Fitting a minibinder to a loop-rich site on an isomerase

A protein surface that mixes exposed loop backbone, hydrophobic side chains and charges of both signs poses a chemical problem. Covering the greasy parts is favorable, but polar groups that lose their water need new partners. A 66-residue minibinder faces such a site on N-(5'-phosphoribosyl)anthranilate isomerase from Lentisphaerota, an enzyme of tryptophan biosynthesis.

Target sequence: MRVKICGIKNEKELETAVSAGADAVGFMVGQRHPSQDFILPGTAARLASLLPPFVSPVLVTHLTEPDAVMELVDQTLITTLQLHGGSRPEQIIPLLEYLEGAGKLILAVHVTAPGEFSPDPAPYYEKVNAILLDSMDPATGRVGGTGRTHDWNTSARLAAASPRPVILAGGLNPDNVAEAIRRVRPFAVDVNSSLKGFGGELDPRISAAFVRNAKNALDVSA

Starting binder: SEEERKEKLFEQFRAYVKQYEPDLSDEELRKDFDTTYDIYRKGYGDASDEELLQYLIELFLNEQNR

Folding the sequences together gives this model.
Amino acid sequence: MRVKICGIKNEKELETAVSAGADAVGFMVGQRHPSQDFILPGTAARLASLLPPFVSPVLVTHLTEPDAVMELVDQTLITTLQLHGGSRPEQIIPLLEYLEGAGKLILAVHVTAPGEFSPDPAPYYEKVNAILLDSMDPATGRVGGTGRTHDWNTSARLAAASPRPVILAGGLNPDNVAEAIRRVRPFAVDVNSSLKGFGGELDPRISAAFVRNAKNALDVSA
Amino acid sequence: SEEERKEKLFEQFRAYVKQYEPDLSDEELRKDFDTTYDIYRKGYGDASDEELLQYLIELFLNEQNR
């Protein structure tokens, strides 16, 4: 099982994520109304340059305008892009031409309720390299994969139907990630805020537990 | 011109940030501003100059508090 740790904001968190055994790290850039998890493009570039081989940088953005996304790639030199702002298929075509096969595109799909997801990933399968399922329900505060079969059914169906690798995200933590993996059978899992300790920083012990539980999920019989 | 508009905003950005971080180099401030301004102007073309300046200041100050 592959693990991406998202929302890396500084060198200390980068070192924590790498030491925990993450396969990828996410840098969040380009939010219109900045939050504590979003960083400057120059910071993302610098942090990405510090990664060892075999740990992949992923640029996570809410930007949808192709020219803005291409400028972000130019400034960061990060060519694995997680499109998290609702990009339309016609906005992805210029990115494909710009990257000329040197990059990878991940489309975020929000799973908001049973059978409800947006965008429909079907028009994107030929344009992107992976689908990320964000299964958090912001209206009820429910977190997908909390042990309720109903919360995981839509994500499992989308993963089974997808011709592209599927990344499962949204409300994952060390306690629920193994069940989420067994239910959904994703290519990878993605995690952010649940790994933070009391100071709001990425916690080494919680991060290590998450990675261990994710990587052992299919090797350990309940 | 677009370049004059950007330069006016940089001067406001620098003046504000220097109140909190007087020892930061103008070269570093210029680089962070230029890269972020270009991206946000392309991505959020409907933002006013005041709104964009506020976003750039918030991004920069969040970085300094980490």

All structures and binding effects here are predicted by computer, and none is measured at the bench. Each variant is compared with the parent sequence, meaning the best design so far.

Problem: What do Y55K and F60I do together in the binder's third helix?

Solution: The pair is predicted to be very harmful. In the parent sequence, Y55 rests against target R32 and P34, while F60 grazes target L40. The variant has no reliable bound model. Lysine near an arginine may be repelled, but either substitution could be responsible.

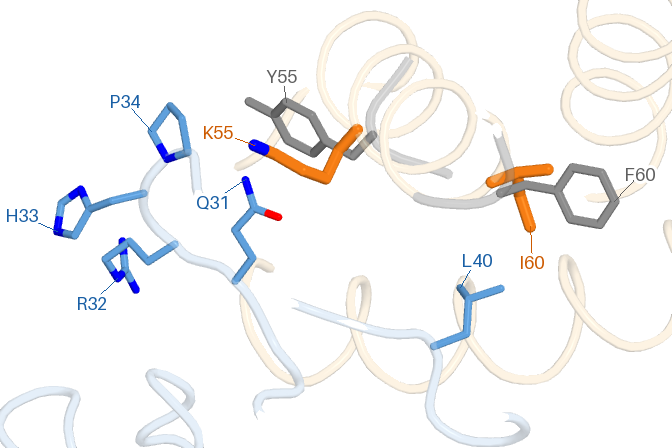
Y55K and F60I near target R32, P34 and L40, with old side chains in gray, new ones in orange and target residues in blue. The close-ups each come from a single predicted structure, whose polar contacts are dashed; the text counts only contacts that most of the models share.

Problem: How does L59F, in the same helix, fare?

Solution: Predicted affinity decreases sharply. Binder L59 lies against target L40, and with phenylalanine the complex cannot be modelled with confidence. Both side chains are hydrophobic, so the larger, rigid ring may simply not fit.

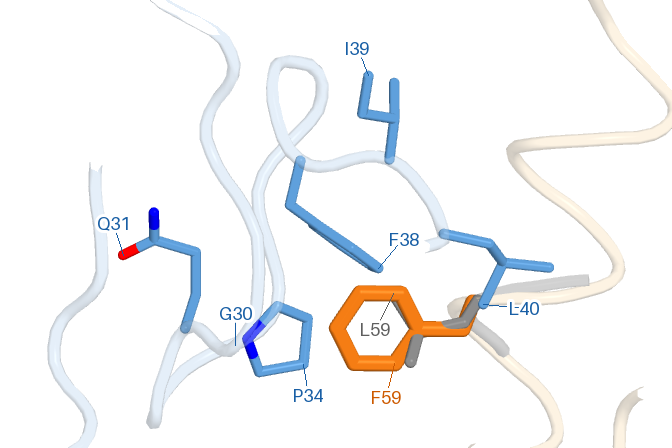
L59F with target F38, I39 and L40.

Problem: What follows from E63M, near the end of that helix?

Solution: This substitution is predicted to be severely harmful. Binder E63 touches target I39, L40 and T43, and hydrogen-bonds to T43 and the L40 backbone. Methionine yields no dependable binding arrangement, probably because it cannot replace a carboxylate as a hydrogen-bond acceptor.

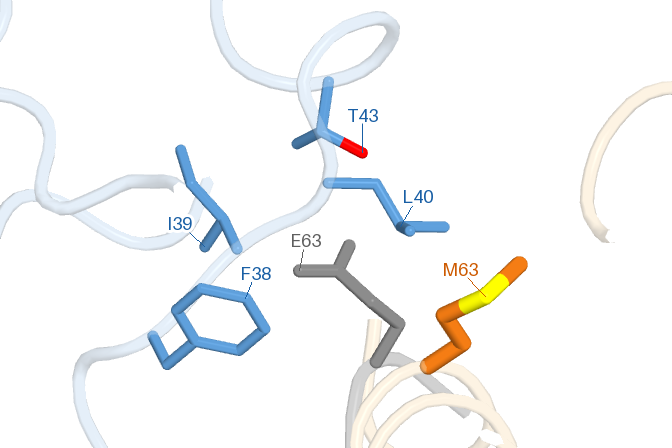
E63M with target I39, L40 and T43.

Problem: What is the effect of Y55M alone?

Solution: Predicted affinity increases, and Y55M enters the parent sequence. Tyrosine contacts target R32 and P34, whereas methionine keeps only R32. A flexible, uncharged chain may settle better along the arginine's hydrocarbon stem, though the contacts alone do not explain the gain.

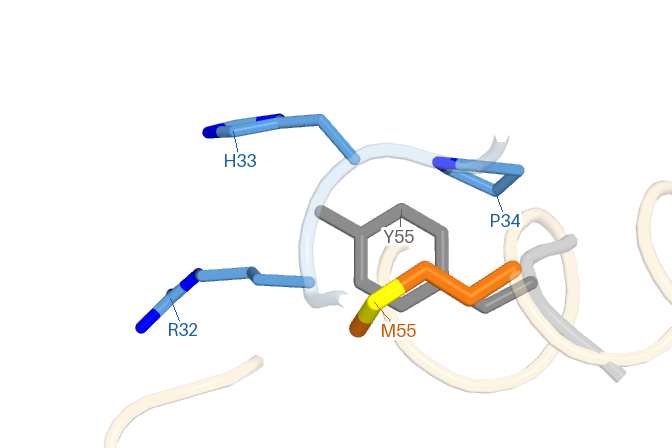
Y55M with target R32 and P34.

Problem: What happens with Y40R in the second helix and E51D in the third?

Solution: Together they are predicted to be very harmful. Binder Y40 sits against target G30 and Q31 and hydrogen-bonds to the Q31 backbone, while E51 only brushes target R32. No trustworthy complex emerges. Trading the ring for a positive charge near R32 is a plausible cause, but shortening E51 may contribute.

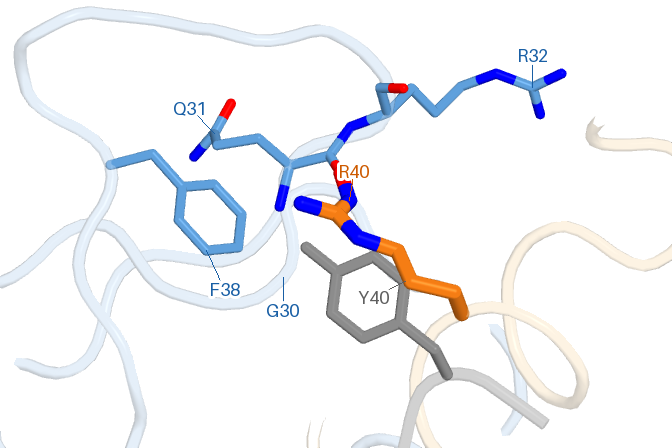
Y40R with target G30, Q31 and R32.

Problem: How does the binder respond to D38S in the second helix and R66H at its tail?

Solution: The combination is predicted to be helpful, and both substitutions are kept. Binder D38 puts a negative charge near target E71, and serine replaces that likely repulsion with a hydrogen bond. Like the arginine, H66 touches target K9 and bonds to the Q36 backbone. It gives up the bond to the target F38 backbone but gains a backbone hydrogen bond with target N10. Some packing against target P34, P41 and Q75 is lost elsewhere, and neither substitution can be credited alone.

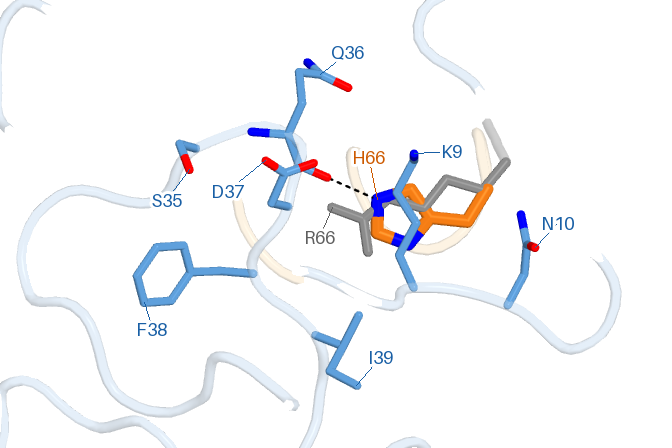
R66H with target K9, N10, Q36 and F38.

Problem: What does M55Y, a return to tyrosine, do in this new background?

Solution: Predicted affinity decreases, so methionine stays. Y55 adds contact with target P34 and a hydrogen bond to the target Q31 backbone, while binder E58 and N62 also gain contacts. However, binder Y40 loses both its packing and its bond with Q31. The two tyrosines may compete for the same stretch of loop.

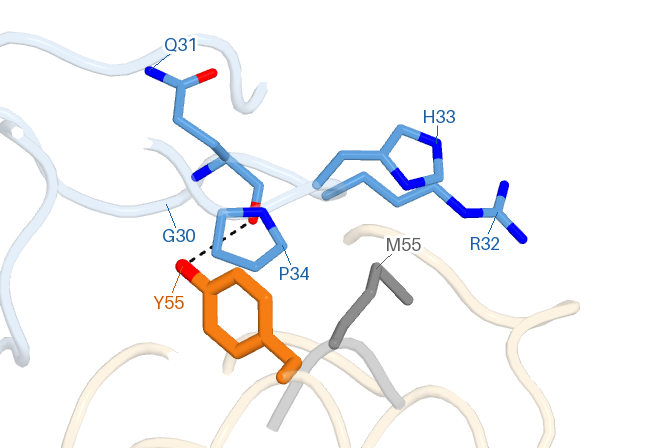
M55Y with target Q31, R32 and P34.

Problem: What comes of pairing D32L in the second helix with E58Y in the third?

Solution: The pair is predicted to be harmful and is dropped. Binder E58 hardly reaches target P34, while tyrosine covers P34 and S35 and bonds to the S35 backbone. Meanwhile, leucine makes less contact with target L40 than D32 does, and binder T35 loses target P41. Those losses may outweigh the gains here and elsewhere.

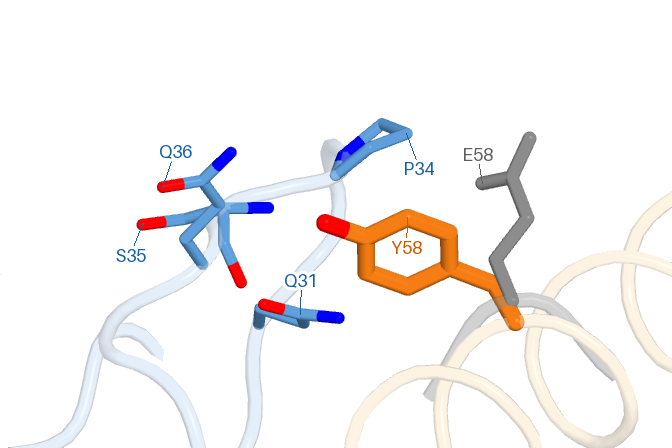
E58Y with target P34 and S35.

Problem: How do E63I and H66N affect the end of the binder?

Solution: Predicted affinity decreases. I63 lies against target I39 and L40 but lacks glutamate's hydrogen bonds to target L40 and T43. N66 retains target K9 while losing the bonds to target N10 and Q36. Missing polar partners probably explain the result, although the blame cannot be divided.

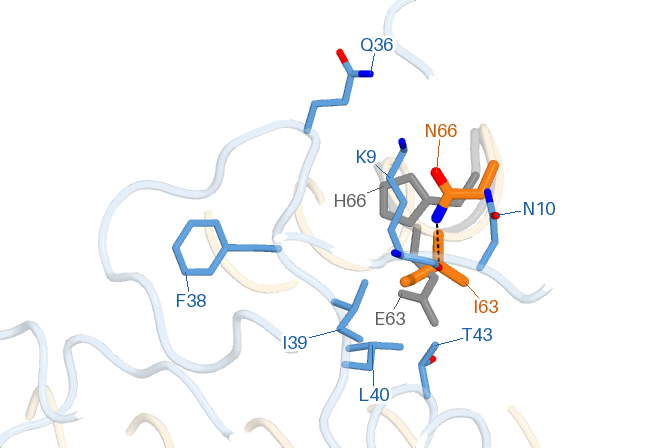
E63I and H66N with target K9, N10, Q36, L40 and T43.

Problem: What about E63D and H66Y at the same positions?

Solution: This variant is predicted to be harmless but brings no clear gain, so the parent sequence stands. D63 preserves the hydrogen bonds to target T43 and the L40 backbone, suggesting that the carboxylate matters more than its reach. Y66 rests on target N10, without histidine's hydrogen bonds or its contact with target K9.

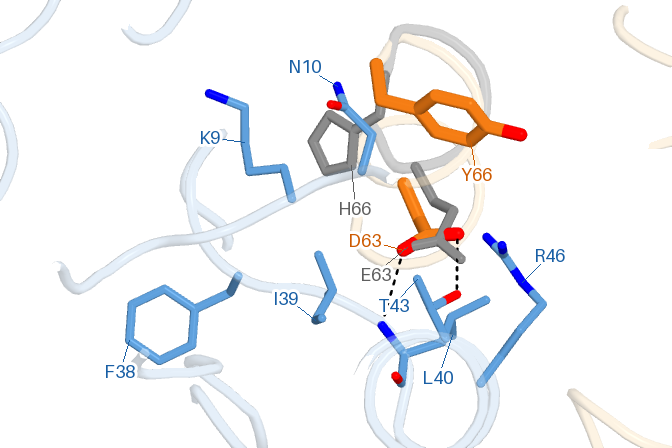
E63D and H66Y with target K9, N10, L40 and T43.

Problem: What does I39M do in the second helix?

Solution: Predicted affinity decreases steeply. Binder I39 nestles among target P41, E71 and L72. Methionine keeps P41 and L72 but trades E71 for target L63, while binder D32 and T35 lose contact with target L40 and P41, respectively. The longer, unbranched chain may disturb how the whole helix sits.

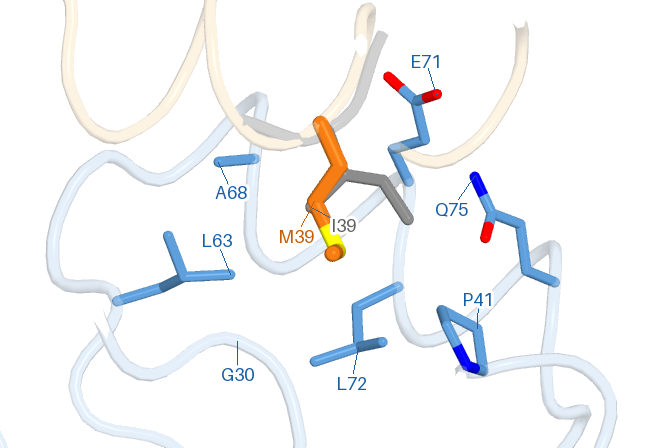
I39M with target P41, L63, E71 and L72.

Problem: What is the result of combining T35I in the second helix with E63D?

Solution: The pair is predicted to be helpful, and both join the parent sequence. I35 touches target P41 and Q75, as threonine does, and D63 keeps glutamate's bonds to target L40 and T43. Replacing a hydroxyl with hydrocarbon may suit the proline ring. The earlier neutral result involving E63D hints that T35I supplies the gain, but neither is tested alone.

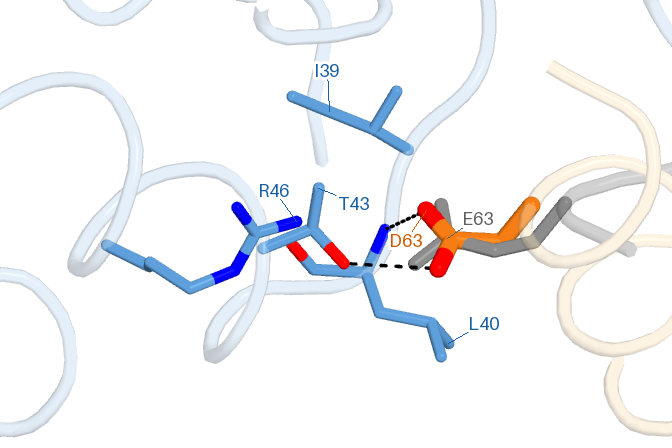
E63D with target I39, L40 and T43.

Problem: How does Y40R fare alongside E58L?

Solution: The predicted effect is very harmful. In the parent sequence, binder Y40 contacts target G30 and bonds to the Q31 backbone, and binder E58 leans on target P34. The variant cannot be placed reliably on the target. A second collapse involving Y40R casts suspicion on arginine, without clearing E58L.

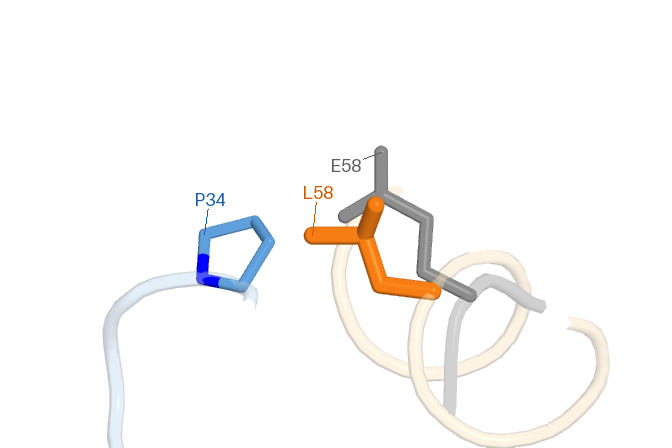
E58L near target P34, with the variant overlaid on the earlier design's pose.

Problem: What do G43A in the second helix and N62I in the third change?

Solution: Predicted affinity holds about level, and neither is kept. Alanine turns glycine's glancing approach to target L63 into real contact. Isoleucine trades the bond from binder N62 to the target S35 backbone for packing against target P34 and Q36. Binder H66 gains a bond to the target F38 backbone, but binder Y44 loses its G30 bond and Q31 contact on the target. These effects may cancel.

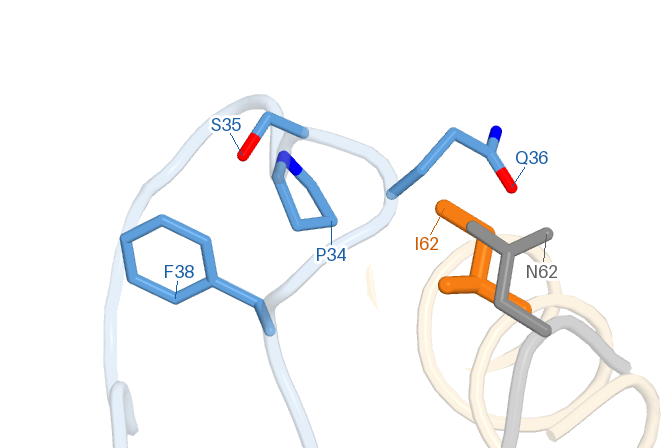
N62I with target P34, S35 and Q36.

Problem: What happens when E58Q removes a charge from the third helix?

Solution: Predicted affinity decreases, and E58 stays. Both side chains touch target P34, so the local contact does not explain the difference. Binder L59 and N62 gain packing, but binder F60 and D63 lose a contact and a hydrogen bond, respectively, with target L40, and binder H66 leaves target K9. The helix may shift slightly.

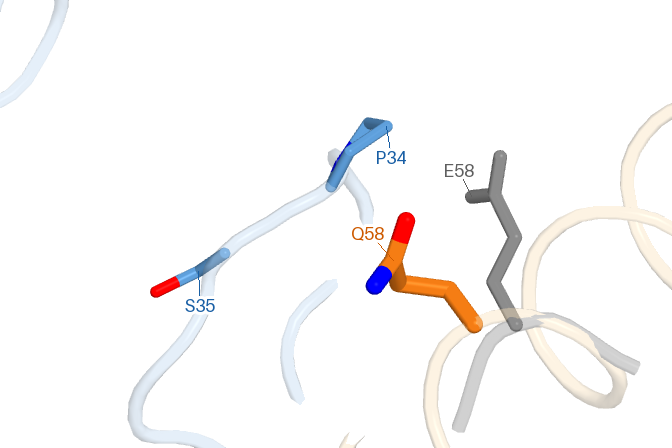
E58Q with target P34 and S35.

The best design carries T35I, D38S, Y55M, E63D and R66H. Its interface is modelled with confidence, and it is predicted to bind far better than the starting binder.

Final binder: SEEERKEKLFEQFRAYVKQYEPDLSDEELRKDFDITYSIYRKGYGDASDEELLQMLIELFLNDQNH

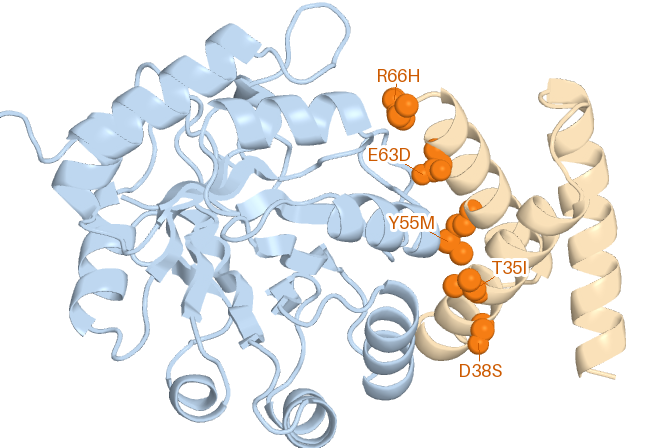
The final complex, with the target in pale blue, the binder in pale orange and side chains that differ from the start as orange spheres.

Along the binder's second helix, the predictions favor branched hydrophobic side chains, I35 and I39, against target P41 and its neighbors L72 and Q75. Target E71 is met by a hydroxyl from binder S38 and a positive charge from binder K42. At the target loop from G30 to R32, the favored design uses binder Y40 and Y44 for packing and backbone hydrogen bonds. Target R32 takes salt bridges from binder D46 and E51, with flexible M55 alongside.

Toward the binder's end, the predictions favor keeping E58 and L59 and placing a carboxylate at position 63 to bond with target T43 and the L40 backbone. Binder H66 reaches target K9, N10 and Q36, though its own contribution is uncertain.

The predictions argue against methionine at binder position 39, phenylalanine at 59, hydrophobic replacements at 63 and a return to tyrosine at 55. Arginine at 40 and lysine at 55 are also suspect, though each appears only in a pair. On this target, a new contact is best judged together with the contacts it displaces.